Side-chain preferences of a minibinder against a Bacteroidota Aha1-like protein

The surface this 77-residue minibinder covered was a stretch of β-sheet, the loops around it and part of a helix, with aromatic and aliphatic side chains lying among polar and charged ones. It belonged to the Activator of Hsp90 ATPase homologue 1/2-like C-terminal domain-containing protein from Bacteroidota.

Target sequence: MATNISKITINATVQKVWDVLTKPEFVKLWQFGSELQTTWKVNSDIKFITEWEGQTFKQWGKVLEMRQNELIKYSLFAPRPDLEDKPENYFVMNYVLTNNNGKTKLEIIQEDNRPNAIQEEEQGEENPILKSLKEIAETN

Starting binder: GKIRVYVESLDLTEEQEELVKKVAEEIEKLKDPKEAKKLAKKRMKLLKKKGVKKVKFVIQFPYGRAVQLQIGPVKLQ

Nothing was measured in a lab; every structure and every effect came from a computed prediction. Each mutant was compared with the parent sequence, meaning the best design up to that point. Target residues are labelled as such, and all others are the binder's.

Mutant 1. Lys2→Arg + Lys41→His left predicted binding about the same. In the second helix, Lys41 had touched target Trp52 and formed a salt bridge with target Glu53, whereas His41 held only the glutamate, through a hydrogen bond. Near the N-terminus, Arg2 lay against target Glu120 without the earlier backbone hydrogen bond. These exchanges may have roughly balanced, and neither replacement was kept.

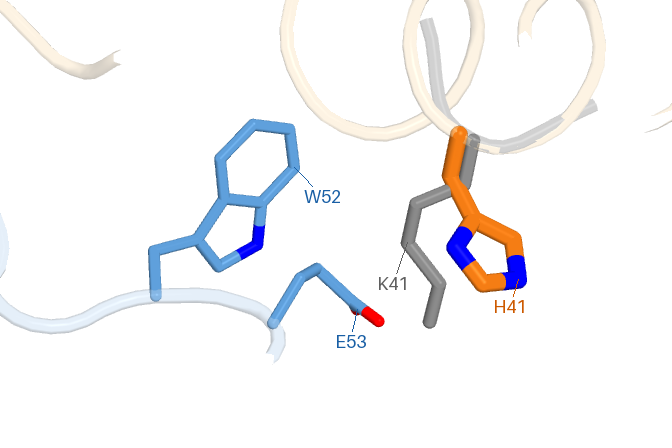
Lys41→His beside target Trp52 and Glu53, with the old side chain in gray, the new one in orange and target residues in blue. Throughout, dashed lines are the polar contacts of just the one model drawn; the description keeps to bonds found in a majority of the models.

Mutant 2. Asp32→Glu made no appreciable difference in silico. The extra methylene let this loop residue rest on target Pro128, which aspartate had only grazed. The charge was the same and the added contact apparently counted for little, so Asp32 stayed.

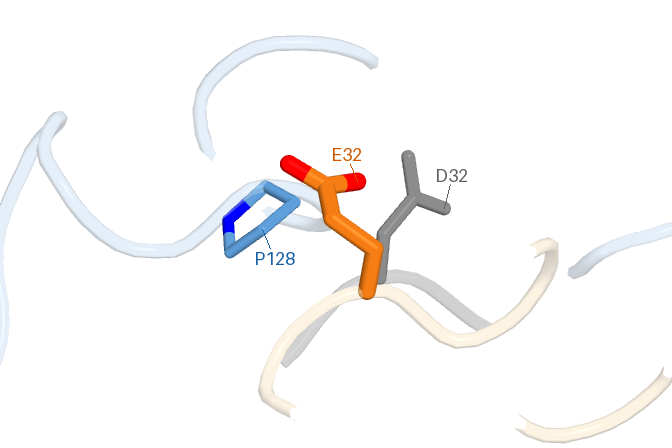
Asp32→Glu next to target Pro128.

Mutant 3. With Lys37→Met + Gln60→Glu, the modelled interface improved. Gln60, in the second strand, had only skimmed target Ala78, Arg80 and Arg114, but the negatively charged Glu60 formed a salt bridge with that last arginine. In the second helix, Met37 gave up lysine's hydrogen bond to the backbone of target Phe32 and stayed against target Trp52, whose ring suits a flexible nonpolar partner. Either replacement could have supplied the benefit, and both entered the parent sequence.

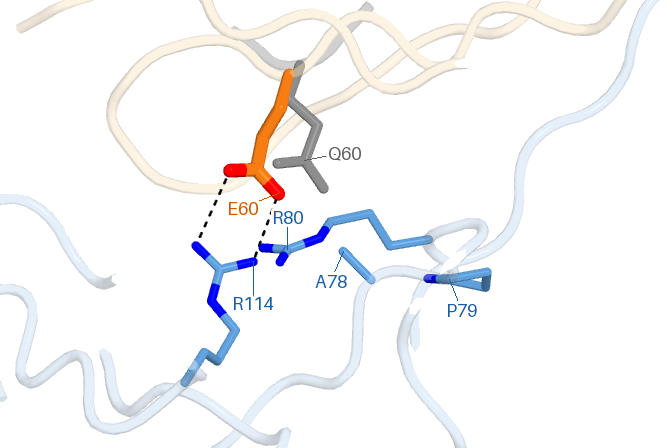
Gln60→Glu with target Ala78, Pro79, Arg80 and Arg114.

Mutant 4. Glu8→Asp was predicted to bind about as well as the parent sequence. The shorter acid in the first strand still reached target Pro81, although nearby Tyr6 lost a hydrogen bond to target Arg80. Either acid seemed acceptable here, and Glu8 was retained.

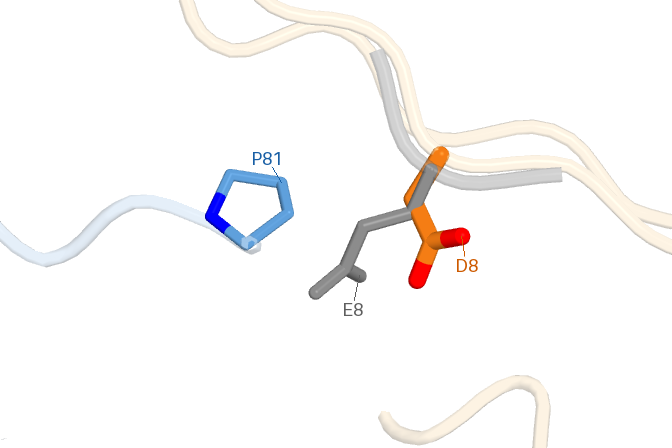
Glu8→Asp beside target Pro81.

Mutant 5. Tyr63→Trp underperformed in silico. From its loop, Tyr63 had hydrogen-bonded to target Ser6 and nestled among target Met93, Ile108, Ile129 and Leu130. Tryptophan preserved those contacts and added target Trp30 and a backbone hydrogen bond to target Gln110, but the binder's N-terminus lost its backbone bonds to target Glu120 and Gln123. The larger ring may have fitted only at the expense of the neighbouring interface, and it was dropped.

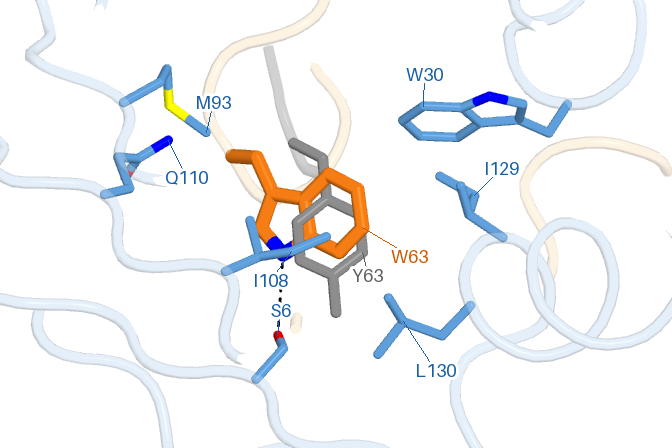
Tyr63→Trp among target Ser6, Trp30, Met93, Ile108, Gln110, Ile129 and Leu130.

Mutant 6. Glu8→Leu + Gly64→Met produced a large predicted loss. Leu8 still touched target Pro81. In the third strand, Gly64 had made a backbone hydrogen bond to target Gln59, which vanished as Met64 settled against target Gln31, Phe32 and Ile129. The N-terminal bonds to target Glu120 also went. A side chain at position 64 plausibly obstructed the backbone's close approach, though removing the acid at position 8 may have hurt too. Neither was kept.

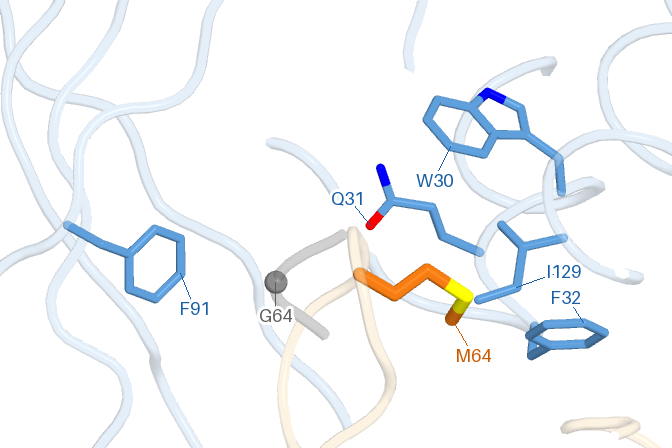
Gly64→Met near target Gln31, Phe32 and Ile129.

Mutant 7. After Gly1→Met, the modelled interaction was essentially as strong as before. Glycine's backbone had bonded to target Glu120 and Gln123; methionine retained the first bond and also leaned on target Asn4 and Gln110. Laying a greasy terminal side chain over polar residues probably offered little, and the parent sequence stood.

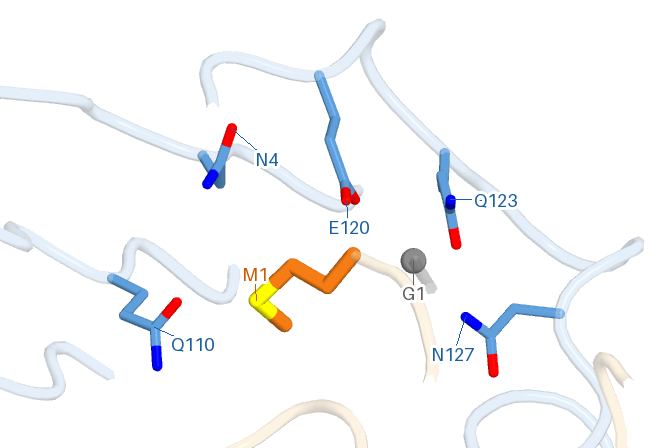
Gly1→Met with target Asn4, Gln110, Glu120 and Gln123.

Mutant 8. Gly64→Glu + Val67→Tyr was predicted to bind far more weakly. Glu64 touched target Ile129, a poor partner for a carboxylate, and lacked the backbone bond to target Gln59. Further along the third strand, Tyr67 met target Phe32 and Thr50 in place of valine's partner, target Trp52. The N-terminal bonds to target Glu120 were lost again. This fitted a need for glycine at position 64, but the bulky tyrosine could have shared the blame, and both were discarded.

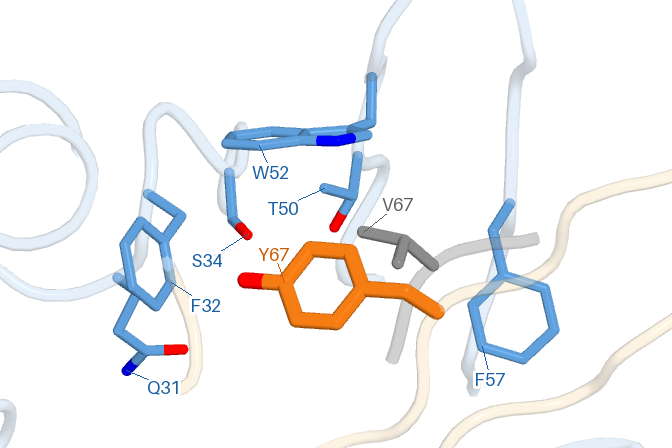
Val67→Tyr with target Phe32, Thr50, Trp52 and Phe57.

Mutant 9. The modelled interface deteriorated with Met37→Glu + Gln68→Ala. Glu37 remained against target Trp52, putting a charge where methionine had offered a nonpolar surface. In the third strand, Ala68 still touched target Phe57 but could not reproduce glutamine's hydrogen bond to the backbone of target Thr56. Either change could explain the result, and neither was carried forward.

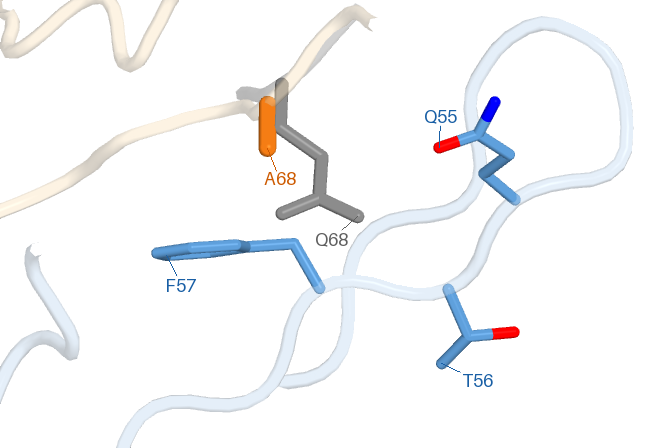
Gln68→Ala alongside target Gln55, Thr56 and Phe57.

Mutant 10. Arg65→Glu gave a predicted loss. This third-strand arginine had hydrogen-bonded to target Gln31 and Gln59 while lying against target Phe48. Of those partners, the shorter, oppositely charged glutamate touched only target Gln31, without a hydrogen bond, and elsewhere Met37 came away from target Trp52. Arginine's reach and hydrogen-bond donors probably both mattered, and it stayed.

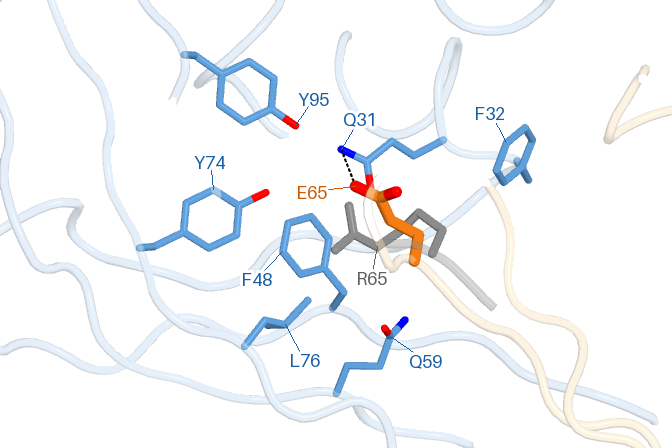
Arg65→Glu amid target Gln31, Phe48, Gln59 and Tyr74.

Mutant 11. Tyr6→Glu + Glu8→Asn underperformed by a wide margin in silico. Tyr6 had hydrogen-bonded to target Arg80 and rested its ring on both that residue and target Pro81. Glu6 formed a salt bridge with the arginine but lost the packing, Asn8 found no lasting contact, and the binder shifted on the target. A new charge pair apparently could not make up for the first strand's fit against this loop, so the parent sequence was unchanged.

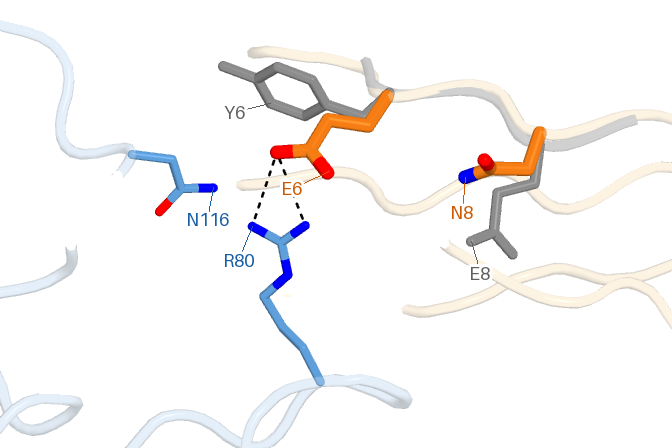
Tyr6→Glu + Glu8→Asn near target Arg80 and Asn116, with the old binder superimposed on the new pose.

Mutant 12. Lys56→Leu was predicted to bind more tightly. Neither side chain at this second-strand position made a persistent contact with the target, so direct contacts did not explain the result. Elsewhere, Leu76 gained packing against target Pro79 and Arg80, and Gln68 hydrogen-bonded to target Gln55. Leucine may have acted indirectly, by helping to seat the binder's C-terminal loop. It joined the parent sequence.

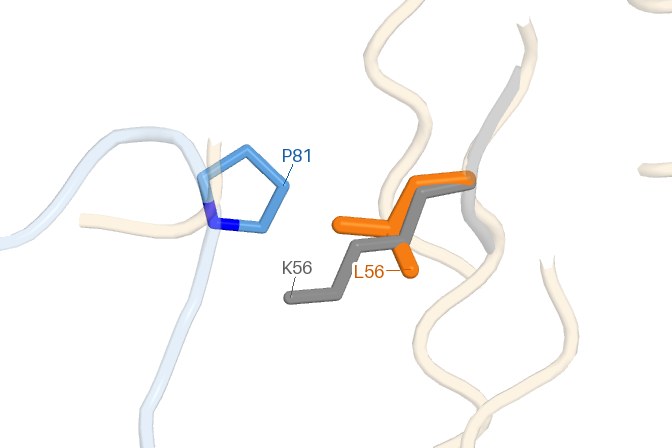
Lys56→Leu shown with target Pro81.

Mutant 13. With Phe61→Trp + Arg65→Leu, the modelled interaction got weaker. Trp61, in the second strand, kept phenylalanine's contact with target Phe32 and added target Ile129. Leu65 still lay against target Gln31 and Phe48 but could not hydrogen-bond to target Gln31 or Gln59. Together with mutant 10, this suggested that position 65 needed its polar tip, although the tryptophan was never tested alone. Both were left behind.

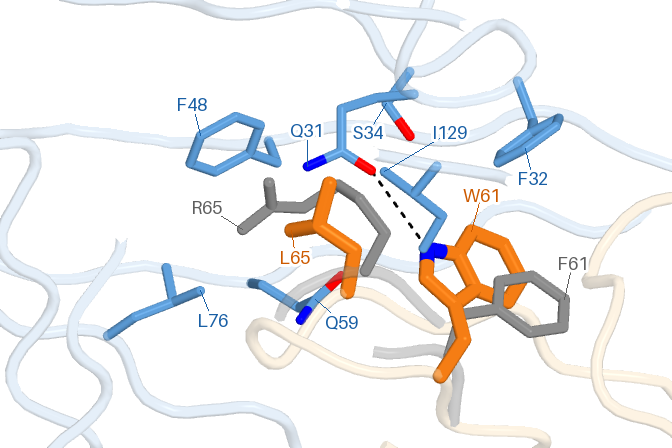
Phe61→Trp + Arg65→Leu with target Gln31, Phe32, Phe48, Gln59 and Ile129.

Mutant 14. Tyr63→Thr caused a large predicted loss. Threonine touched only target Ile129, giving up the hydrogen bond to target Ser6 and the contacts with target Ile108, Asn127 and Leu130. It also carries a hydroxyl, but was presumably too short to fill the pocket or deliver that group to the serine. Tyrosine, now favored over both a larger and a smaller residue, remained.

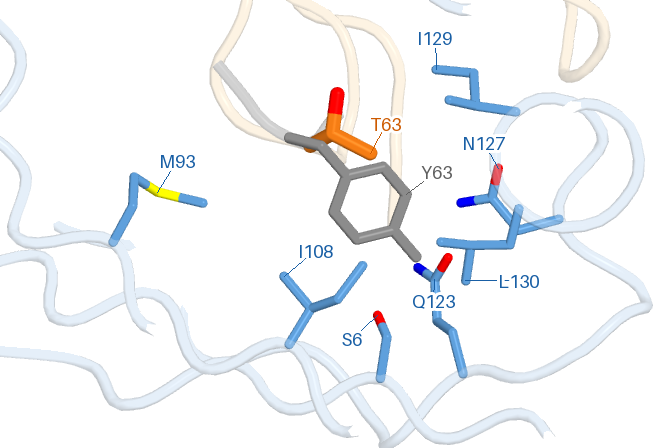
Tyr63→Thr among target Ser6, Ile108, Asn127, Ile129 and Leu130.

Mutant 15. Glu8→Ala + Asp32→Glu was predicted to bind more weakly. The two positions still touched target Pro81 and Pro128 respectively, yet the third strand lost contacts with target Trp52, Glu53 and Gln55. Because Asp32→Glu had been neutral in an earlier parent sequence, alanine was the likelier cause, though its own contact did not show why. Neither replacement was adopted.

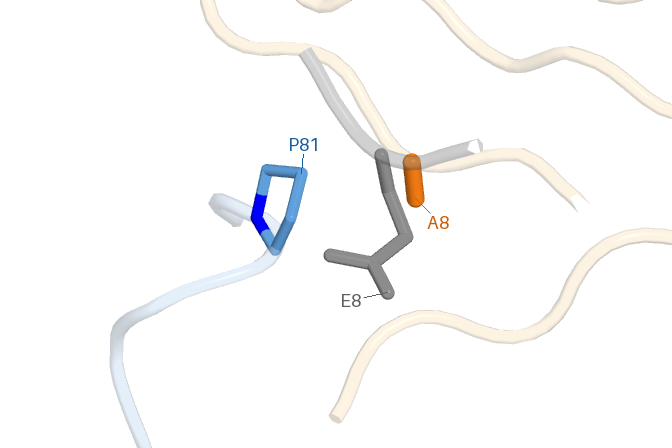
Glu8→Ala beside target Pro81.

Mutant 16. Gln68→Glu + Leu76→Lys made the modelled interface deteriorate. Glu68 stayed on target Phe57 but no longer hydrogen-bonded to target Gln55, perhaps because it lacked the amide donor. Lys76 let go of target Pro79, Arg80 and Pro81, all of which leucine had covered. A proline-rich patch would be expected to prefer a nonpolar partner, but the two effects were not separated. The parent sequence stood.

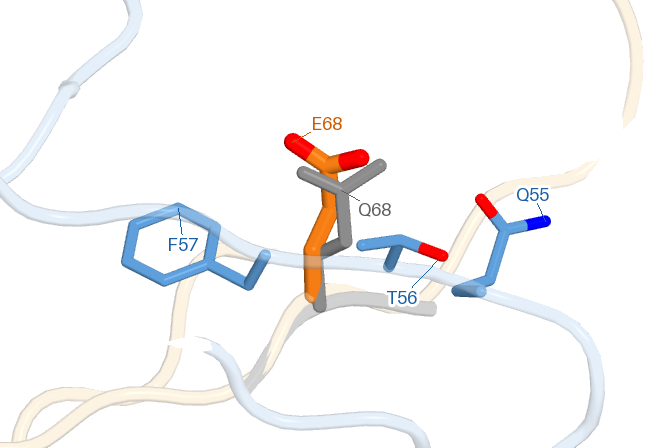
Gln68→Glu alongside target Gln55, Thr56 and Phe57.

Mutant 17. Tyr6→Trp + Gln77→Leu underperformed the parent sequence in silico. Trp6 kept target Arg80 but traded target Pro81 for target Asp82. At the C-terminus, where glutamine had only brushed target Glu84, Leu77 settled on target Pro81, while Leu76 lost its hold on target Pro79 and Arg80. The new side chains may have disturbed an arrangement that already fitted this loop, and neither was kept.

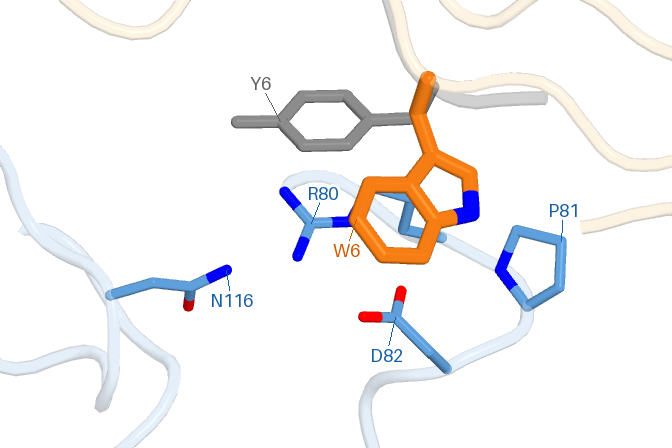
Tyr6→Trp near target Arg80, Pro81 and Asp82.

Mutant 18. Ala66→Gly + Leu69→Phe gave a predicted gain. Both lay in the third strand. Leu69 had contacted target Trp52 and Glu53, whereas Phe69 lay against target Trp52 and Gln55. Gly66 only grazed target Phe57, on which alanine had rested, and in the second helix Lys34 and Ala40 gained contacts with target Phe32 and Trp52 respectively. Aromatic packing on the tryptophan, room freed by losing a methyl group, or both might have helped. The pair was carried forward.

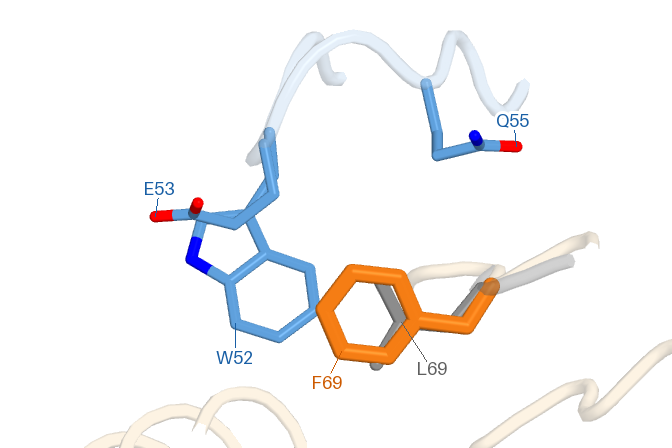
Leu69→Phe with target Trp52, Glu53 and Gln55.

Mutant 18 was the best design overall. It carried Lys37→Met + Lys56→Leu + Gln60→Glu + Ala66→Gly + Leu69→Phe and far outperformed the starting binder in silico.

Final binder: GKIRVYVESLDLTEEQEELVKKVAEEIEKLKDPKEAMKLAKKRMKLLKKKGVKKVLFVIEFPYGRGVQFQIGPVKLQ

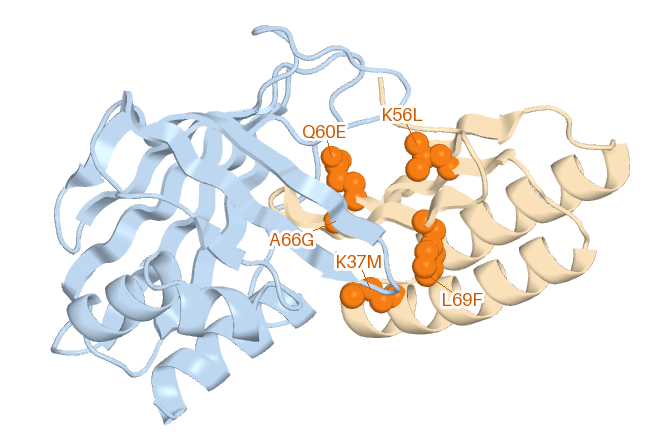
The whole final complex, with the target in pale blue, the binder in pale orange and side chains that differ from the start as orange spheres.

Against this target, the predictions favored tyrosine at position 63, filling a hydrophobic pocket and bonding to target Ser6, and arginine at 65, reaching target Gln31 and Phe48. Leucine was preferred to lysine at 56, apparently indirectly. Those preferences rested on single replacements. With the lesser certainty of paired ones, the predictions favored glycine at 64 and 66, nonpolar Met37, Val67 and Phe69 around target Trp52, an acid at 60 facing target Arg114, and glutamine at 68. Along the target's Pro79 to Pro81 loop, they favored Tyr6, an acid at 8 and Leu76.

The changes to avoid, on the same computed evidence, were resizing Tyr63, removing the hydrogen-bond donors at 65, adding a bulky side chain at 64, and putting charges where nonpolar groups met the target's rings. Extra contact at positions 1 and 32 brought no predicted benefit.